# Shaping a minibinder for an acyl carrier protein

The target is the minimal PKS acyl carrier protein from Frankiaceae.

Target sequence: MSTQWTADELLGFLEEQAGLPPEDRPANLDVTFTDIGLDSLAYLQLQAEVQERFGVDLPNEAPEGFTLADIMATVNNALLEPELA

Starting binder: MSARAREERDRRIFGMAMESLRRVKRRFRRLGDPARADEVAERKIAVLVRQGLADPEFVRELRRRFAAL

Predicted starting complex, target first:
């Protein structure tokens, strides 16, 4: 029933599926993909995963400075309004 | 989607994938861990396949070019 997306789920996807080395796991989510060594392909792959799992469309072109926290907020804000979708 | 639009999307994704794989090889060459580069590259390719973004010919070409880096 729960569709809330957690930081552990985001980081787990990045580590397992998008090529983030476990030793590079950030201490907080105020980092960009570039800050942790991930690139636009990793973003594309996360974008597709989020769409498949939650039906949420992340921006096709990540704005400069778009952090993991911004991604989390985008998804979780959409989940707060499921009936308006 | 037209065949032309699909070809343009595939070219864009292939370019992004190749740049990603180049970065991986550079990074782990610098760190002295080339086996790790192979693992990361294969994970990225596998996700593209799972997401329907890469067919077998696409994958074969990515692997060929990655090996040549």
């Amino acid at each position: 029933m729960s569709t809330q997306w957690t930081a552990d789920e985001l980081l787990g996807f990045l580590e397992e599926q998008a090529g983030l080395p476990p030793e590079d796991r950030p201490a907080n989510l105020d980092v960009t993909f570039t800050d942790i060594g991930l690139d636009s392909l990793a973003y594309l792959q996360l974008q597709a995963e989020v769409q498949e799992r939650f039906g949420v469309d992340l921006p096709n072109e990540a704005p400069e400075g778009f952090t993991l926290a911004d991604i989390m907020a985008t998804v979780n804000n959409a989940l707060l309004e499921p009936e308006l979708a | 989607m037209s065949a032309r639009a699909r070809e343009e999307r595939d070219r864009r994704i292939f370019g992004m994938a190749m740049e990603s794989l180049r970065r991986v090889k550079r990074r782990f060459r610098r760190l002295g861990d080339p086996a790790r580069a192979d693992e990361v590259a294969e994970r990225k390719i596998a996700v593209l396949v799972r997401q329907g973004l890469a067919d077998p010919e696409f994958v074969r070409e990515l692997r060929r070019r990655f090996a040549a880096l």

All structures and binding effects here come from computed models of the complex, not from measurements.

## The second helix and its neighbors

What does K44F do to the starting binder, our first working design? K44, on the binder's second helix, hydrogen-bonds to the backbone of target A18 and, through its own backbone, to target Q45.

Result: Computed binding goes down sharply, and the mutant cannot be placed reliably on the target. A rigid, nonpolar ring is probably a poor replacement for lysine's flexible chain and hydrogen-bonding tip.

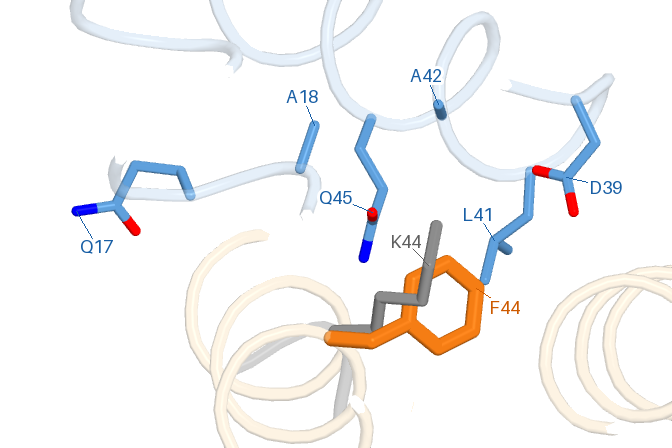
K44F laid onto the working design's pose, with the old side chain gray, the new one orange, and target residues including A18 and Q45 blue. These views use one predicted model apiece and draw its polar contacts as dashes; the text goes by what most predictions agree on, which may be fewer bonds.

What about R36D with Q51W? Binder R36 forms a salt bridge with target E23. Binder Q51 rests against target Q45 and A48 and hydrogen-bonds to the Q45 backbone.

Result: The modelled interface deteriorates badly, leaving the pose uncertain. Aspartate could repel the acidic target and tryptophan could crowd its helix, but their effects cannot be separated.

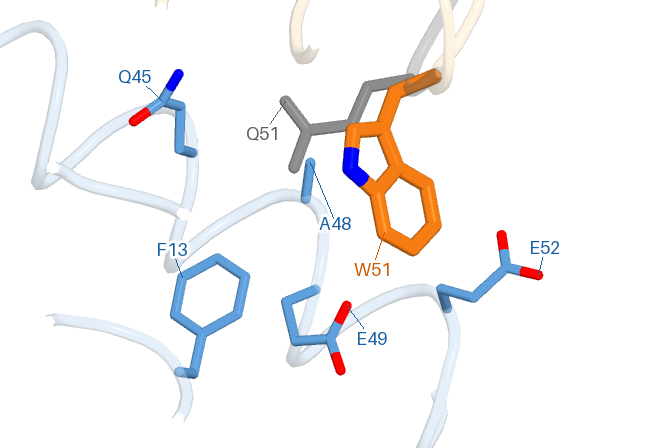
Q51W beside target Q45, A48, E49 and E52.

How does the binder respond to A17G plus L48K? A17 on its first helix and L48 on its second both touch target L41.

Result: The pair is predicted to weaken binding greatly, with no dependable pose. Glycine may loosen the helix, while lysine would put a charge against a hydrophobic side chain.

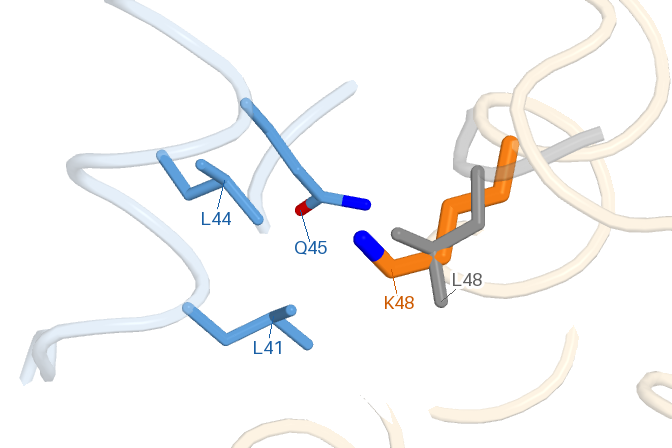
L48K overlaid on the working design's pose, near target L41, L44 and Q45.

And L48Y alone, which offers target L41 an aromatic ring in place of leucine?

Result: Computed binding falls steeply, and no clear pose emerges. Tyrosine may be too bulky or too polar for this spot.

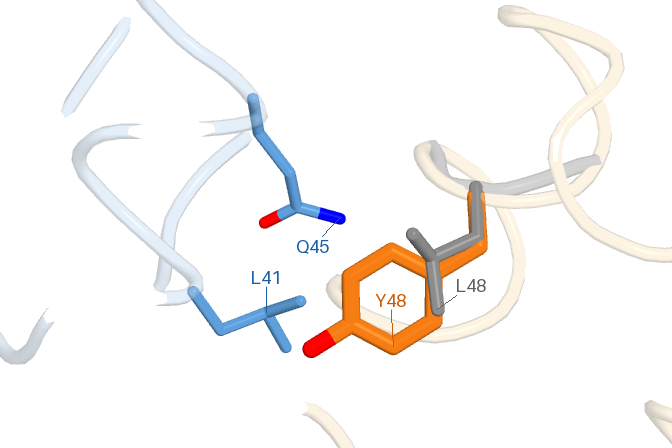
L48Y superimposed on the working design's pose, with target L41 and Q45.

What happens when R36F joins K44E? These replace the binder's salt bridge partner for target E23 and the lysine bonded to target A18 and Q45.

Result: The modelled interface deteriorates severely, and the binder's placement is unresolved. Both substitutions remove positive charge facing an acidic protein, and glutamate's side chain cannot donate lysine's hydrogen bond. Either could matter.

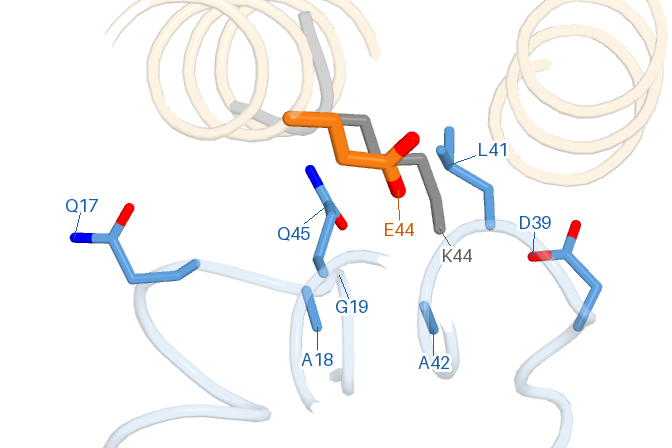
K44E among target A18, D39, L41 and Q45.

## The target's acidic patches

What is the effect of R23K with R27G? On the binder's first helix, R23 only grazes target D39, while R27 makes a salt bridge with target D24.

Result: Predicted binding is much weaker, with no trustworthy pose. Lysine keeps the charge, so glycine's removal of the bridging side chain seems the likelier cause, though this mutant does not isolate it.

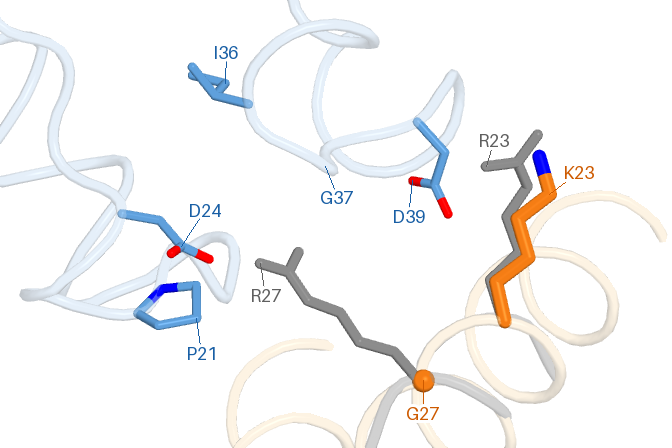
R27G and R23K laid onto the working design's pose, near target P21, D24 and D39.

How do R36H and R50Y fare together? Binder R36 pairs with target E23, and binder R50 forms salt bridges with target E49 and E52.

Result: Computed binding drops a long way, and the model settles on no convincing arrangement. Trading arginines for largely neutral rings plausibly reduces the attraction to these glutamates.

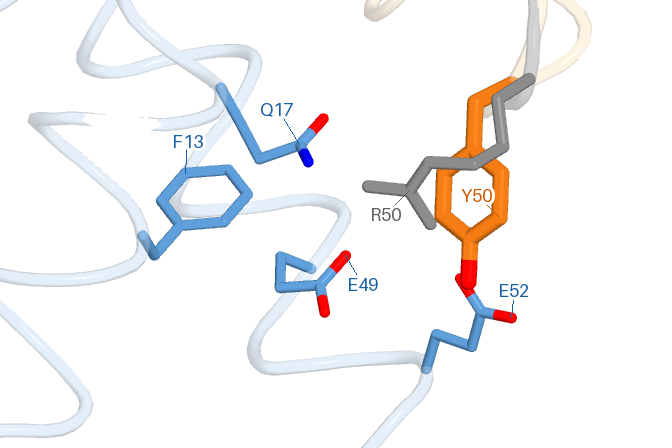
R50Y overlaid on the working design's pose, beside target E49 and E52.

What does R27H do by itself, replacing the arginine that reaches target D24?

Result: It is predicted to weaken binding greatly, and the pose becomes unreliable. Histidine is shorter and mostly uncharged, which suggests that arginine's reach, charge or both matter here.

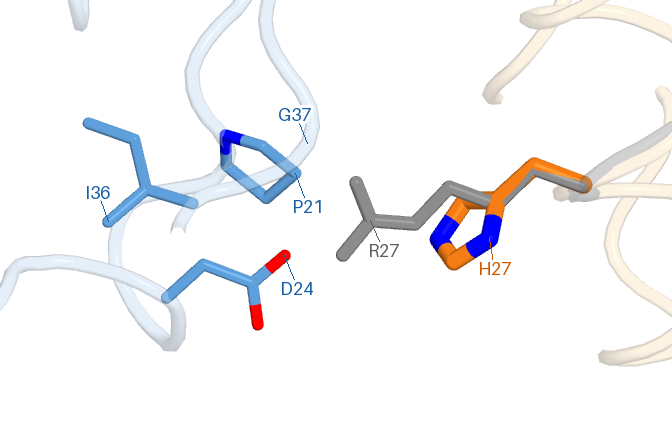
R27H on the working design's pose, with target P21, D24, I36 and G37.

What if R27H comes with K44T? This changes the binder's link to target D24 along with its link to target A18 and Q45.

Result: The modelled interface is far poorer than the working design's, with no well-defined pose. Threonine may be too short to reach target A18, but R27H already causes a large loss alone.

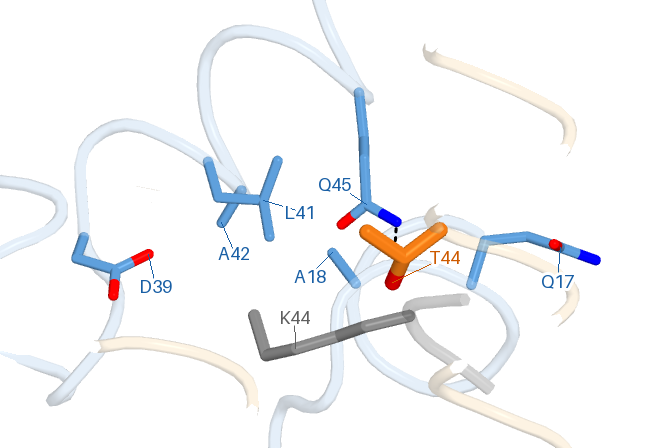
K44T near target A18, L41 and Q45.

## Around target L41 and L44

What comes of S20F? The small binder residue S20 hydrogen-bonds to target D39 and sits against target L41.

Result: Computed binding goes down, and the mutant's position is uncertain. Phenylalanine lacks serine's hydroxyl and probably needs more room than this site offers.

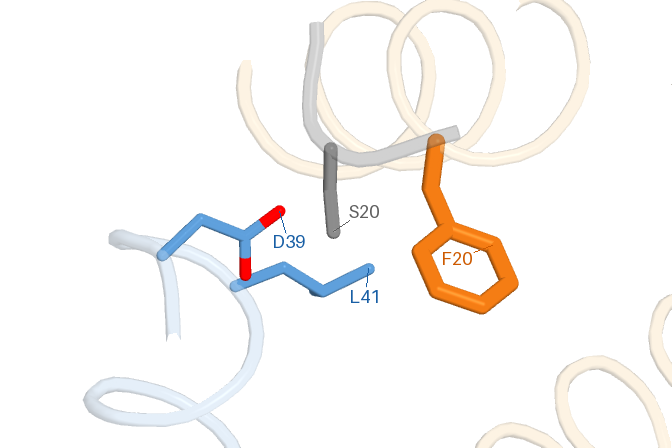
S20F next to target D39 and L41.

What comes of I13W? Binder I13, on the first helix, lies against target L44.

Result: Computed binding goes up substantially, and this mutant becomes the working design. W13 still touches target L44, but the pose shifts. Binder R27 gains hydrogen bonds to the backbone of target I36 and G37, and binder F28 meets target G19. Binder M16 leaves target S40, binder V47 leaves target Q17, and binder K44 loses its backbone bond to target Q45. The broad ring may cover the target leucine better while seating the helix more favorably against the target's loops.

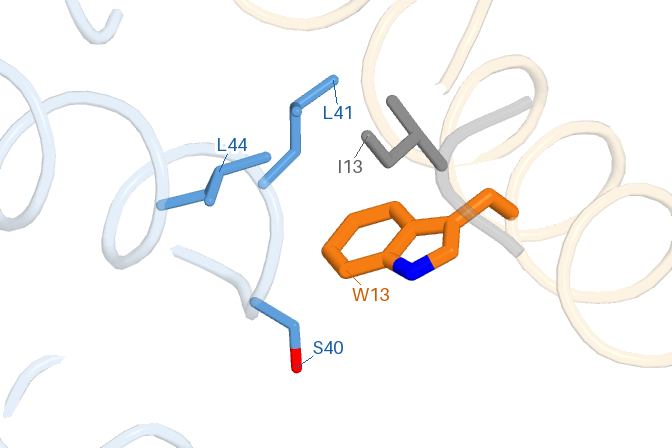
I13W with target S40, L41 and L44.

With W13 in place, what do F28T and R36H do? Binder F28 now lies against target G19 and P21. Binder R36 now touches target E16 and hydrogen-bonds to the backbone of target E15 and E16.

Result: The modelled interface deteriorates sharply, and no reliable pose remains. Threonine probably covers less of the target loop, and histidine may fall short of the backbone. Their shares of the loss are unknown.

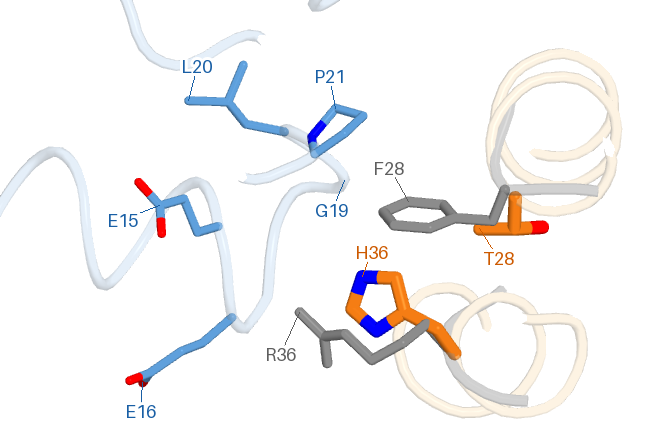
R36H and F28T laid onto the working design's pose, near target E15, E16, G19 and P21.

How about L53M? L53 sits in a binder loop and only brushes target L44.

Result: The substitution is predicted to weaken binding. M53 does settle against target L44, so the contacts do not explain the decline.

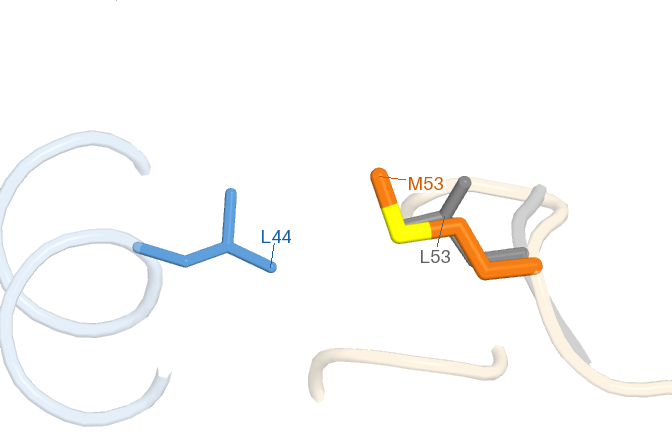
L53M beside target L44.

What follows from V40I with V47F? On the binder's second helix, V40 touches target G19, and V47 touches target L44 and Q45.

Result: The modelled interface improves, and both substitutions join W13 in the working design. Each position keeps its partners, while I40 adds target Q17 and F47 adds target L41 and A48. Binder K44 also comes to rest on target A18. In exchange, binder R36 loses its bond to the target E16 backbone, binder L48 leaves target L41, and binder Q51 leaves target L44. Fuller hydrophobic packing probably outweighs those losses, though neither substitution can be credited alone.

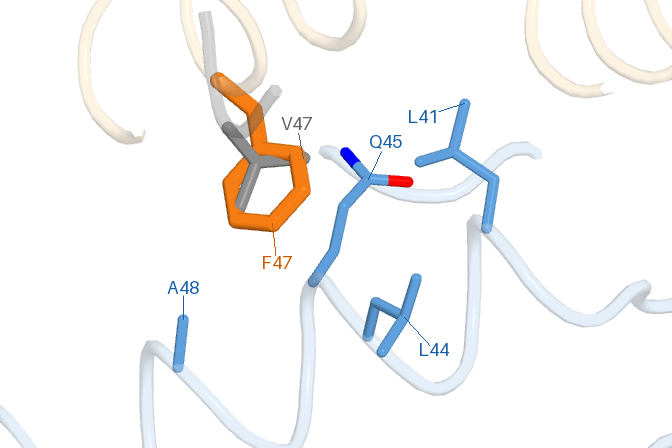
V47F with target L41, L44, Q45 and A48.

## The target's G19 loop and the interface edges

What do R36N and I40Q change? Binder R36 hydrogen-bonds to the target E15 backbone, and binder I40 contacts target Q17 and G19.

Result: Computed binding goes down markedly. N36 makes no lasting contact, whereas Q40 touches target G19 and bonds to the backbone of target E15, E16 and G19. Binder R23 gains contact with target D39, and binder K44 stops packing against target A18. The new hydrogen bonds may not repay the cost of taking polar groups out of water, or losing the arginine may dominate.

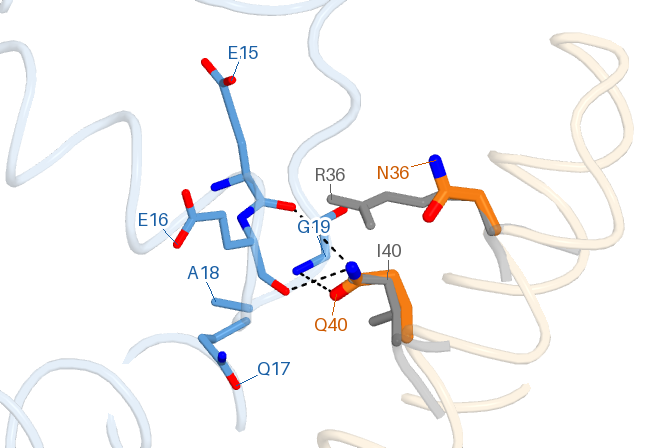
I40Q and R36N along target residues E15 to G19.

What does the charge reversal R27E do? Binder R27 forms a salt bridge with target D24, lies against target P21 and G37, and bonds to the backbone of target I36 and G37.

Result: Predicted binding weakens. E27 retains only the contact with target P21 and sits close to target E23 and D24, where repulsion is likely. The drop is milder than for R27H, but that mutant was made from a different working design, so the two are not directly comparable.

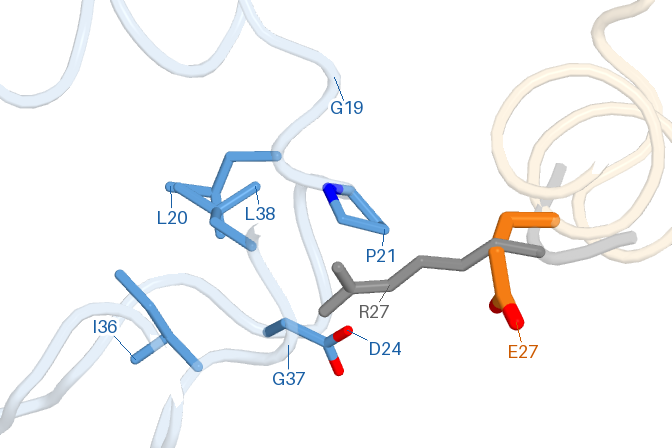
R27E near target P21, D24, I36 and G37.

How does K44Y fare? Binder K44 currently hydrogen-bonds to target Q45 and the target A18 backbone, and nestles against target A18 and L41.

Result: The modelled interface deteriorates heavily, leaving no credible pose. Tyrosine can donate a hydrogen bond, yet it suffers as phenylalanine does, suggesting that lysine's slim shape or positive charge matters too.

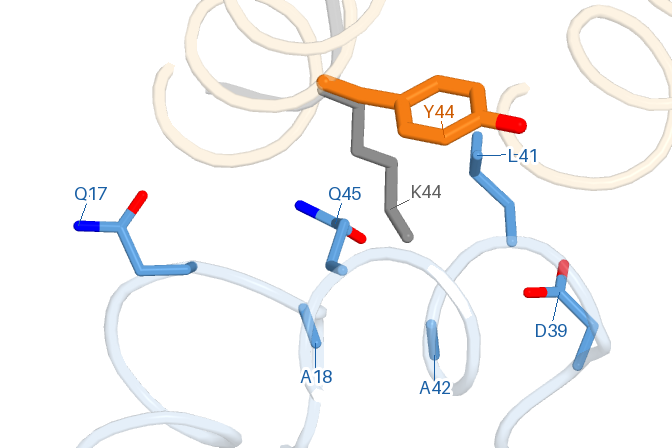
K44Y overlaid on the working design's pose, with target A18, L41 and Q45.

What about E19R with F58M? Neither E19, on the binder's first helix, nor F58, on its third, touches the target consistently.

Result: Computed binding is essentially unchanged, and the working design stays as it is. The new side chains also lack stable target contacts, which probably explains why they make little difference.

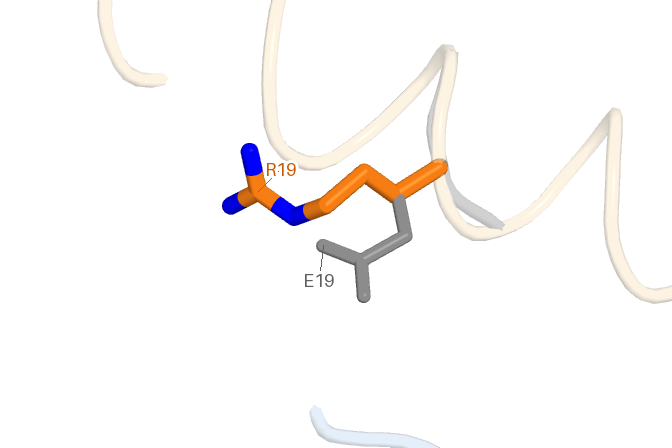
E19R, with no target residue close enough to be drawn.

## The whole interface

The best design overall carries I13W, V40I and V47F. Its interface is confidently modelled, and its predicted binding is far better than the starting binder's.

Final binder: MSARAREERDRRWFGMAMESLRRVKRRFRRLGDPARADEIAERKIAFLVRQGLADPEFVRELRRRFAAL

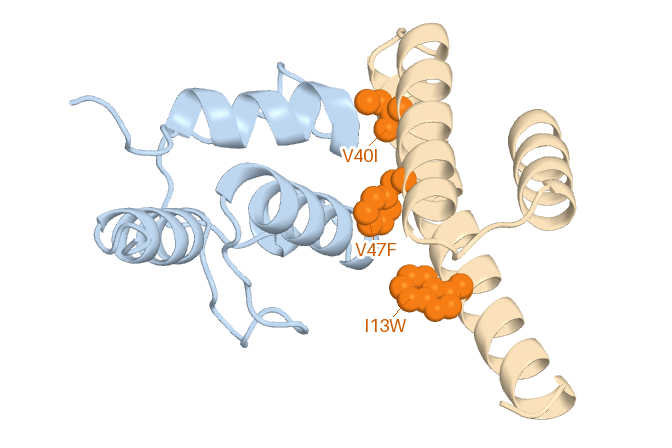
The final complex, with the target pale blue, the binder pale orange, and side chains that differ from the start as orange spheres.

The predictions favor generous hydrophobic cover for the target helix bearing L41 and L44. Tryptophan at binder position 13 has the clearest support, while F47 on that patch and I40 near target G19 are supported as a pair. Binder F28 and L31 add nonpolar contact around target P21.

They also favor particular polar side chains on the binder: a small S20 bonding to target D39, a long, positive R27 reaching target D24 and the nearby backbone, and a flexible K44 between target A18 and Q45. Binder R36 looks worth keeping, although it is only ever changed alongside another residue.

The predictions argue against aromatic rings at binder positions 20, 44 and 48, and against removing or reversing positive charges that contact this acidic target. Extra contacts alone do not ensure better computed binding, as the mutants carrying M53 and Q40 show.